The target was a DUF2185 domain-containing protein from Chryseobacterium, or possibly one domain of it. Its site was built mostly from strands and loops, and mixed hydrophobic side chains with a number of acidic ones. The binder was a nanobody of 124 residues, numbered here sequentially along the chain.

The target's sequence: MENLAVITTKFVLEDNSPIVSVFKDEEGDWQFFGKEKGILEEDARVIKLEEILRIDKSIGDILAIKNRSHVWREDAG

The starting nanobody: QVQLVESGGGLVQAGGSLRLSCAASRRTRVIFTMAWFRQAPGKEREFVAKIKTLLGTTTYGDSVKGRFTISRDNAEYLVYLQMDSLKPEDTAVYYCAALQSGFSSTDPEEFDYWGQGTQVTVSS

Predicted complex (target, then binder):
Amino acid sequence: MENLAVITTKFVLEDNSPIVSVFKDEEGDWQFFGKEKGILEEDARVIKLEEILRIDKSIGDILAIKNRSHVWREDAG
Amino acid sequence: QVQLVESGGGLVQAGGSLRLSCAASRRTRVIFTMAWFRQAPGKEREFVAKIKTLLGTTTYGDSVKGRFTISRDNAEYLVYLQMDSLKPEDTAVYYCAALQSGFSSTDPEEFDYWGQGTQVTVSS
Repeated sequence: MENLAVITTKFVLEDNSPIVSVFKDEEGDWQFFGKEKGILEEDARVIKLEEILRIDKSIGDILAIKNRSHVWREDAG
Repeated sequence: QVQLVESGGGLVQAGGSLRLSCAASRRTRVIFTMAWFRQAPGKEREFVAKIKTLLGTTTYGDSVKGRFTISRDNAEYLVYLQMDSLKPEDTAVYYCAALQSGFSSTDPEEFDYWGQGTQVTVSS
């Protein structure tokens, strides 16, 4: 699970933007976004799920959500 | 806006092969999914194949599984559909489509952008 390739943004990785929006799609692939909108292809990053868990341990609480789910929050807080 | 341009359609004998291409002419927001749909005369638009542009995950419609392969060139939003072992029932207009949502889909109504289509005709 921690070795899964997942999508996030340079804002999460480089700018410490808190993760506030999480998708698990129909195929079980994960996407992790901060508050930034209108993400361009150049802003996207592919990393390992274990790195997301290092950035935000609370993501561990939602690993069992069903496919085709969107989870969001107002802050990482 | 994203413009999608298909190419590679034509006439081919049953058992033959064709390779379709789809290129995006302009990029704005990230496109998460690119897909091929097809529509035969008198039928509804049918899902053929999709690819997740960043992760490379592919999905195929049951009628083409094992015969068709979707792939992406690592440059730009350029996607191919390799069609092998073609049958007369594969005759249709093939459409490229793009989706900018974080969810993947096989429902044509969920897709944001469409090409004009390219005709594939498979003779018996």

Every structure and binding effect that follows was predicted by a model, and none is an experimental finding. Edits were always made in the nanobody, and each mutant was compared with its parent, the best design up to that point.

We begin in CDR2 with L54G, at a leucine that rested against the target's I7 and A44. The predicted consequence was weakened binding. Glycine only grazed the target's I7 and V46, so removing the side chain probably left a small hydrophobic patch uncovered.

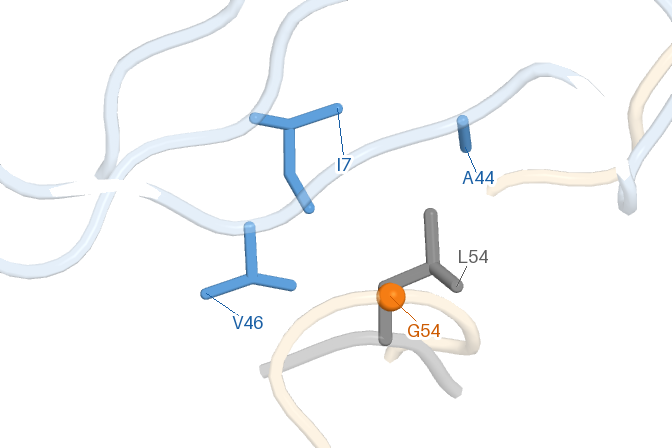
L54G beside the target's I7, A44 and V46, with the old side chain in gray, the new one in orange and target residues in blue. Dashes in these pictures mark polar contacts in a single prediction; the text follows the consensus of the predictions, so the two can differ.

Next came F32H in CDR1, where the phenylalanine lay against the target's Q31 and F33. With this edit applied, predicted binding stayed about flat, and the parent was kept. Histidine gave up the packing but formed a hydrogen bond to the target's Q31, and the one may have paid for the other.

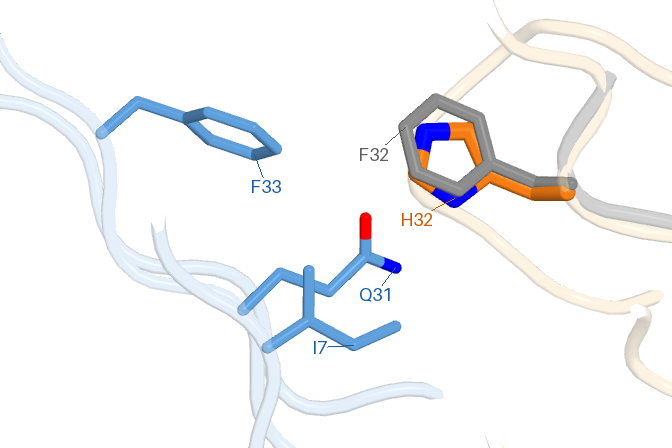
F32H with the target's I7, Q31 and F33.

The next mutant combined L55I, S104E and S105A. Binder L55 had nestled among the target's A5, I7, D29 and V46, while S104 brushed its D25, E26, E27 and R68, and S105 only its E26. The modelled interface after these edits was plausibly less stable. Isoleucine lost the target's A5, the new glutamate just reached its R68, and binder F32 slipped off the target's Q31. A poorer hydrophobic fit or an extra acid near an acidic loop could each have been responsible.

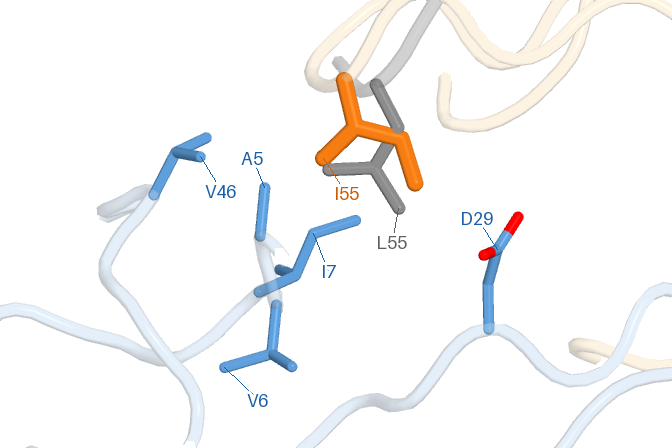
L55I with the target's A5, V6, I7, D29 and V46.

K50G and S104K then removed one lysine and added another. Binder K50 had formed a salt bridge with the target's E27, and S104 lay lightly against the same loop. What the pair produced was weaker predicted binding. The model could not place this mutant reliably, so there were no new contacts to read. Losing the salt bridge was a reasonable suspect, but so was the longer side chain at 104.

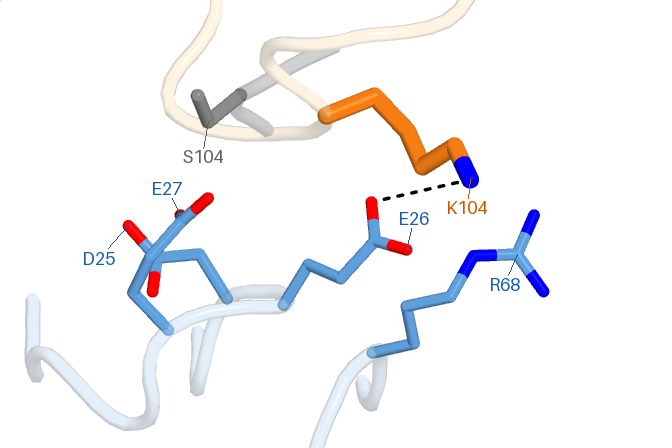
S104K with the target's D25, E26, E27 and R68.

V30D changed a CDR1 valine that touched the target's I39 and E41 and shared a backbone hydrogen bond with that I39. Set against the target, this mutant showed a predicted loss in affinity. Again no trustworthy pose emerged. An aspartate here would have faced a hydrophobic side chain and a like charge, which may be why it fared poorly.

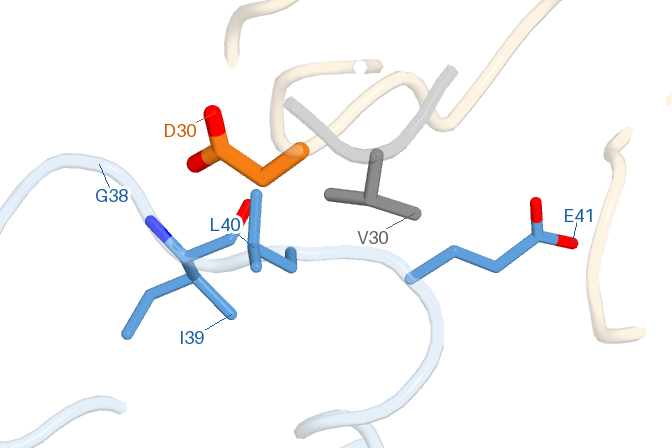
V30D with the target's G38, I39, L40 and E41.

I31L and S101N changed two binder residues, in CDR1 and CDR3, that had no steady contact with the target. The computed consequence was strengthened binding, and this mutant became the parent. Neither new residue made a steady contact either, although binder L54 now also leaned on the target's E41. An effect on loop shape was possible, but the contacts did not explain the gain or say which edit supplied it.

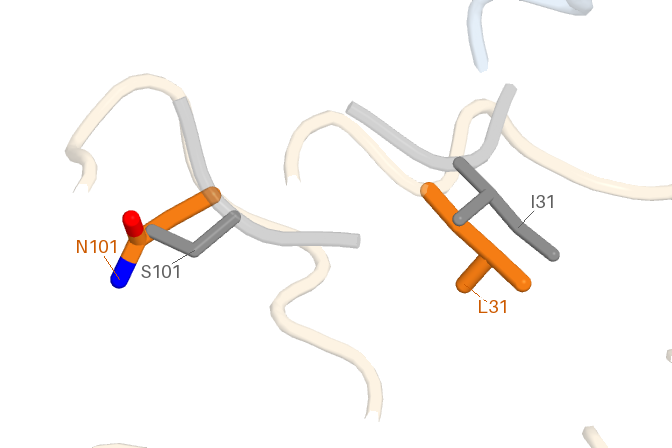
I31L and S101N, with no target residue near enough to be drawn.

F32Q returned to the phenylalanine that covered the target's Q31 and F33. When it was applied, predicted binding went down. Glutamine scarcely reached the target's Q31, and binder S104 lost a backbone hydrogen bond to the target's R68. Since histidine had been tolerated, the position seemed to suit a flat ring, able to pack or hydrogen bond, better than a flexible polar chain.

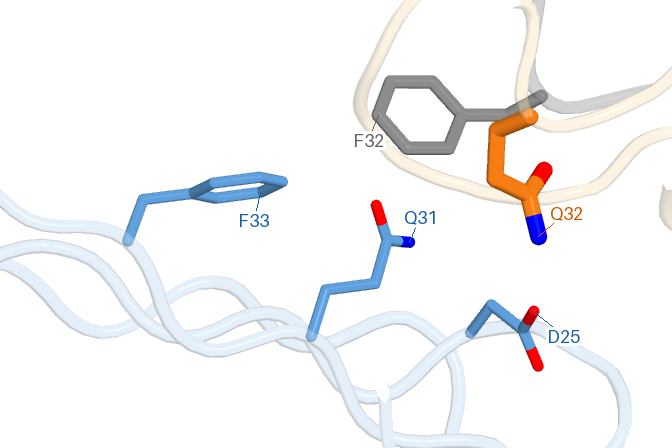
F32Q with the target's D25, Q31 and F33.

V30I came together with T59D. In this parent the valine held its backbone bond to the target's I39 and touched its E41, while the threonine only skimmed its E27. The modelled interface was plausibly as stable as before, so neither edit was kept. Isoleucine preserved the backbone bond and packed against the target's I39, L40 and E41, and the aspartate had no steady partner. Position 30 apparently had room for a larger hydrophobic residue, though a benefit from one edit could have hidden a cost from the other.

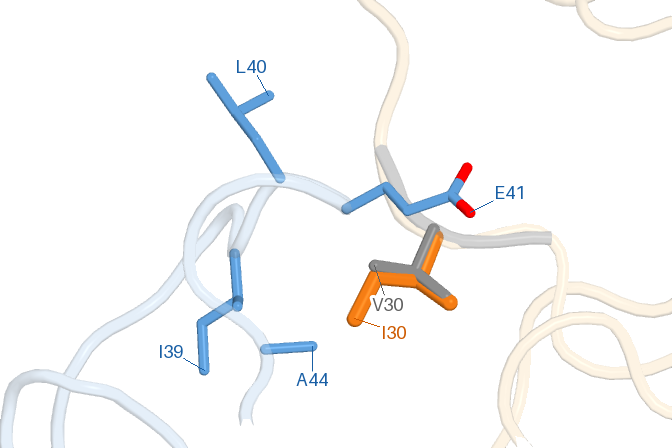
V30I with the target's I39, L40, E41 and A44.

G102N put a side chain on a CDR3 glycine whose backbone was hydrogen bonded to the target's Q31. What it produced was tighter predicted binding, and it was carried forward. Asparagine kept that bond, added a second to the same glutamine, and settled against the target's F23. Binder F103 also gained a backbone bond with the target's E26, while binder V30 and S104 lost their bonds to its I39 and E27. The small amide probably helped by filling unused space while supplying a polar partner.

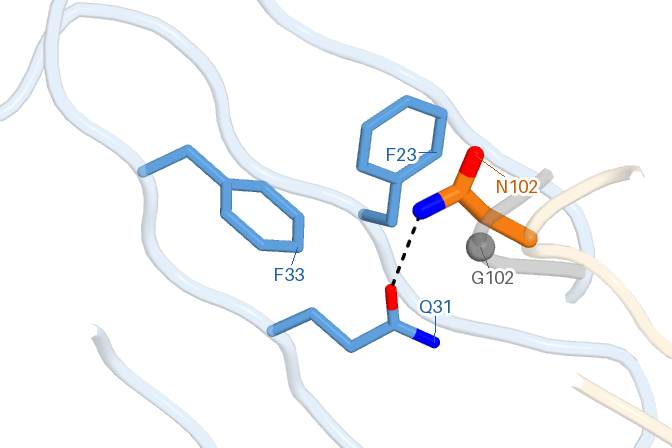
G102N with the target's F23, Q31 and F33.

The following mutant carried T57Y, T106V and F111Y. The two threonines had only glancing contacts, binder T57 with the target's D29 and binder T106 with its E26, and F111 had no steady one. The result was a predicted gain in affinity, and all three edits entered the parent. Y57 packed against the target's D29, while V106 and Y111 had no steady partners. Among other shifts, binder V30 regained its backbone bond to the target's I39, and S104 gained one to its E26. The broad ring at 57 was the most visible explanation, but it was not tested alone.

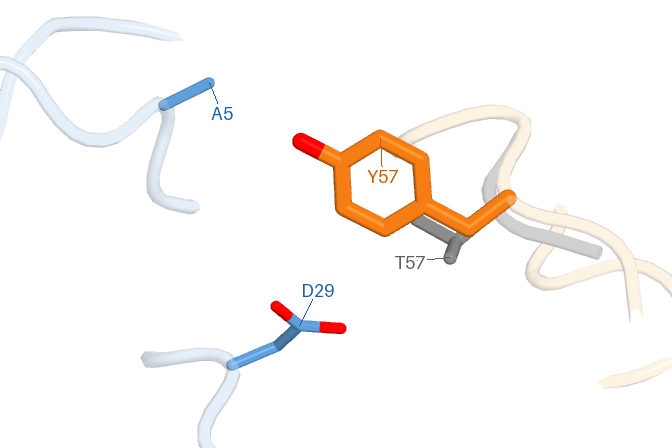
T57Y with the target's A5 and D29.

S104R replaced a serine that by now hydrogen bonded to the target's E26 through both backbone and side chain. The predicted consequence was greatly weakened binding. Arginine did form a salt bridge with the target's E27, but both serine bonds disappeared, along with binder K50's salt bridge to the target's E26 and binder F103's packing on its D25. A complementary charge was apparently a poor exchange for a small residue that fitted the loop closely. That reading also suited the earlier mutants with glutamate or lysine here.

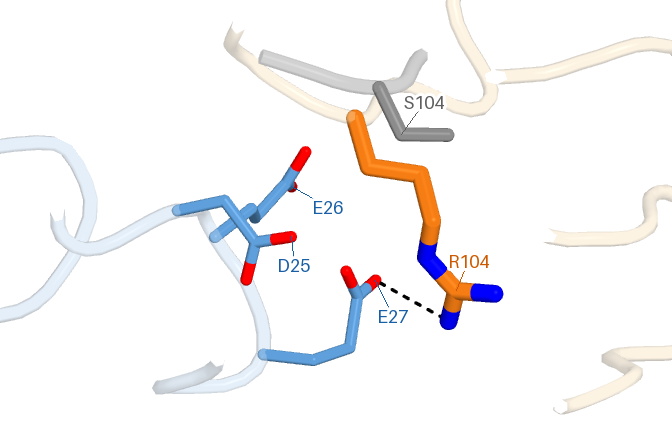
S104R with the target's D25, E26 and E27.

Y57T and N102G, both returns to starting residues, were joined by E110D. The tyrosine had lain on the target's D29, the asparagine had engaged its F23 and Q31, and the glutamate had no steady contact. With these edits, predicted binding fell sharply. Threonine hardly reached the target's D29, and glycine retained only the backbone bond to its Q31. Binder D110 found a salt bridge with the target's R68, which seemingly could not offset what the reversions had removed.

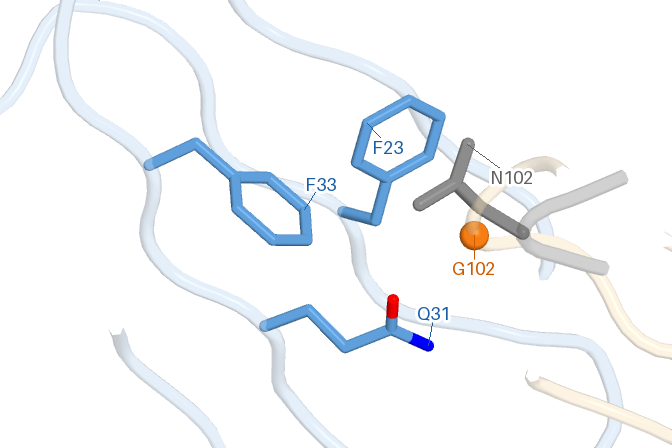
N102G with the target's F23, Q31 and F33.

R27K was paired with K50V. Binder R27 merely brushed the target's L40, whereas K50 now formed salt bridges with both its E26 and E27. The modelled interface was plausibly far less stable. No dependable pose was found, just as in the mutant with glycine at 50. Together the two pointed to a need for that lysine, although each had carried a second edit.

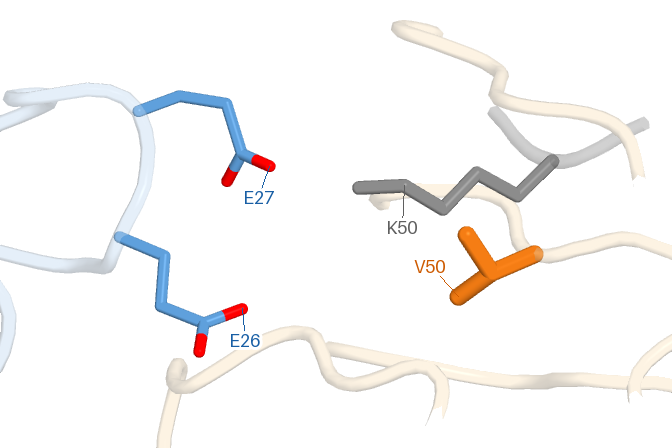
K50V with the target's E26 and E27.

L54R changed the leucine that sat against the target's I7, E41 and A44. What it produced was weaker predicted binding. Arginine still packed on the target's I7 and A44 and added a salt bridge to its E41, while binder K50 lost its bridge to the target's E26. Placing a charge on a partly hydrophobic patch may have cost more than the new pairing returned. With glycine also disfavored, the position seemed to want nonpolar bulk.

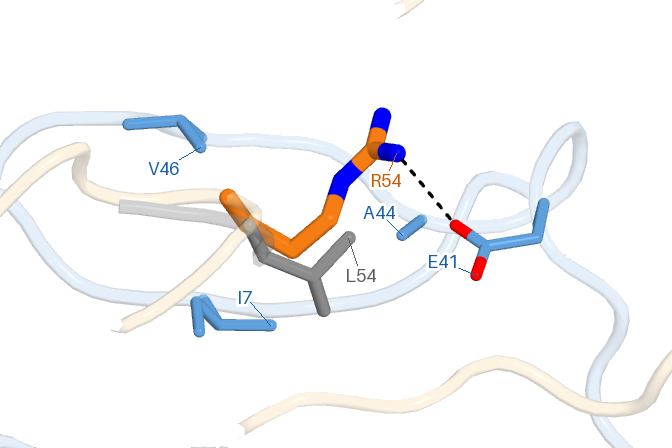
L54R with the target's I7, E41, A44 and V46.

Another mutant combined R29E with Y57T and N102G. Binder R29 had rested on the target's G38, Y57 on its D29, and N102 on its F23 and Q31. This combination showed a large predicted loss in affinity. Glutamate kept the contact with the target's G38, but the two reversions again thinned the contacts with its D29, F23 and Q31. They were the likelier cause, though the charge reversal could have contributed.

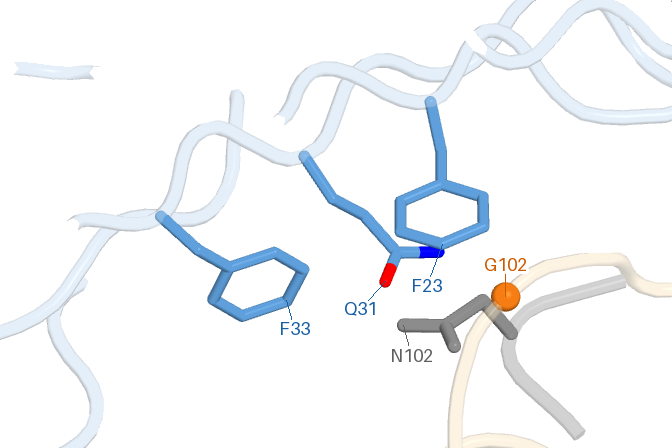
N102G with the target's F23, Q31 and F33.

N101S, N102P and D107R all fell in CDR3. Of the old residues only N102 had steady contacts, packing on the target's F23 and bonding twice to its Q31. The computed consequence was weakened binding. Proline lay against the target's F23 and F33 but made neither hydrogen bond, and the other two positions still had no steady partners. Proline has no backbone NH and no polar side chain, so the likely lesson was that packing alone did not suffice at 102, although the accompanying edits left some doubt.

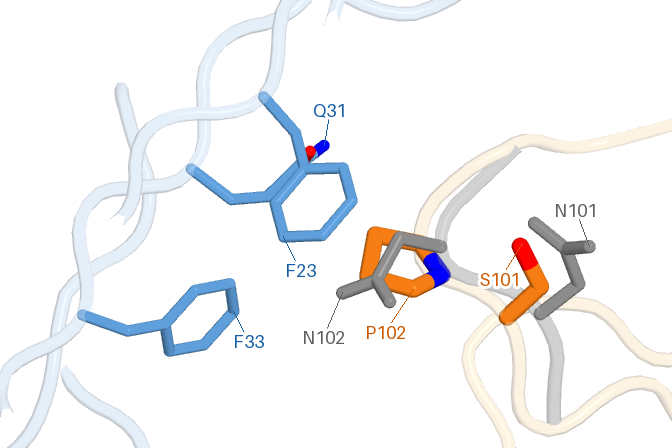
N102P and N101S, shown with the target's F23, Q31 and F33.

R29L, Y57R and F103D changed all three CDRs at once. Binder R29 had touched the target's G38 and Y57 its D29, while F103 spread across its F23, D25, R68 and S69. When these were applied, predicted binding went down steeply. Leucine still met the target's G38, and R57 and D103 formed salt bridges with its D29 and R68 respectively. D103 also bonded to the backbone of the target's E26, but sat near that residue's negative charge and lost the packing on its F23 and S69. Trading two broad rings for charges probably did the damage, in unknown shares.

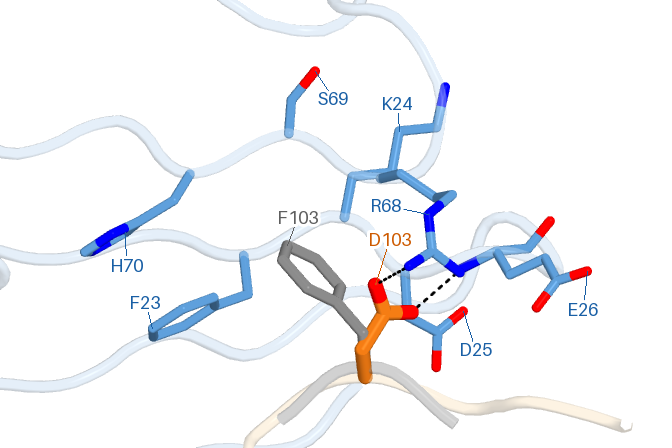
F103D with the target's F23, K24, D25, E26, R68, S69 and H70.

R29E, L31I and Y57T were also tried together. The arginine had contacted the target's G38, the tyrosine its D29, and the leucine nothing steadily. The modelled interface was plausibly less stable. Glutamate stayed on the target's G38, I31 had no steady partner, and threonine hydrogen bonded to the target's D29, but binder V30 stopped packing on its I39 and L40. The drop was smaller than when R29E and Y57T had come with N102G, consistent with the asparagine being valuable.

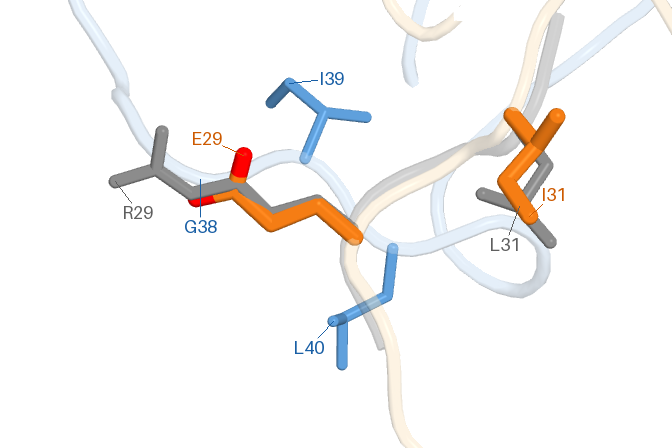
R29E and L31I, shown with the target's G38, I39 and L40.

The best design overall was therefore the parent carrying I31L, T57Y, S101N, G102N, T106V and F111Y. It was predicted to bind far better than the start, with a confidently modelled interface.

Its sequence: QVQLVESGGGLVQAGGSLRLSCAASRRTRVLFTMAWFRQAPGKEREFVAKIKTLLGYTTYGDSVKGRFTISRDNAEYLVYLQMDSLKPEDTAVYYCAALQNNFSSVDPEEYDYWGQGTQVTVSS

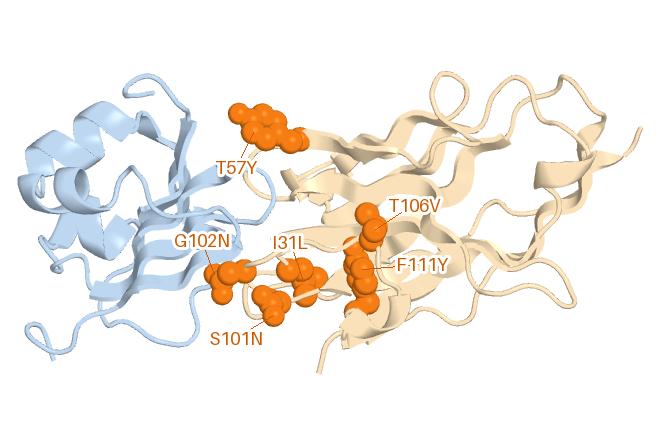
The whole final complex, with the target in pale blue, the binder in pale orange and the side chains that differ from the start as orange spheres.

So what did this target want from a binder? The predictions favored leucines at binder positions 54 and 55, over the target's A5, I7, A44 and V46, a hydrophobic residue at 30 beside its I39 and L40, and a ring at 32 near its Q31. In CDR3 they favored asparagine at 102 to bond with the target's Q31, and a small serine at 104 to bond with its E26. They also leaned toward aromatic rings at 57, on the target's D29, and at 103, between its F23 and R68, though neither position was edited alone.

The target's acidic loop was met by binder K50 and K52, and its E41 by framework R72 and Y77. Of these only K50 was probed, and the predictions favored keeping it. They disfavored removing the side chain at 54 or 102, placing an acid at 30, and putting a long charged residue at 54 or 104. Above all, they argued against giving up close packing or well-placed hydrogen bonds for a salt bridge, since every mutant that made that trade was predicted to bind more weakly.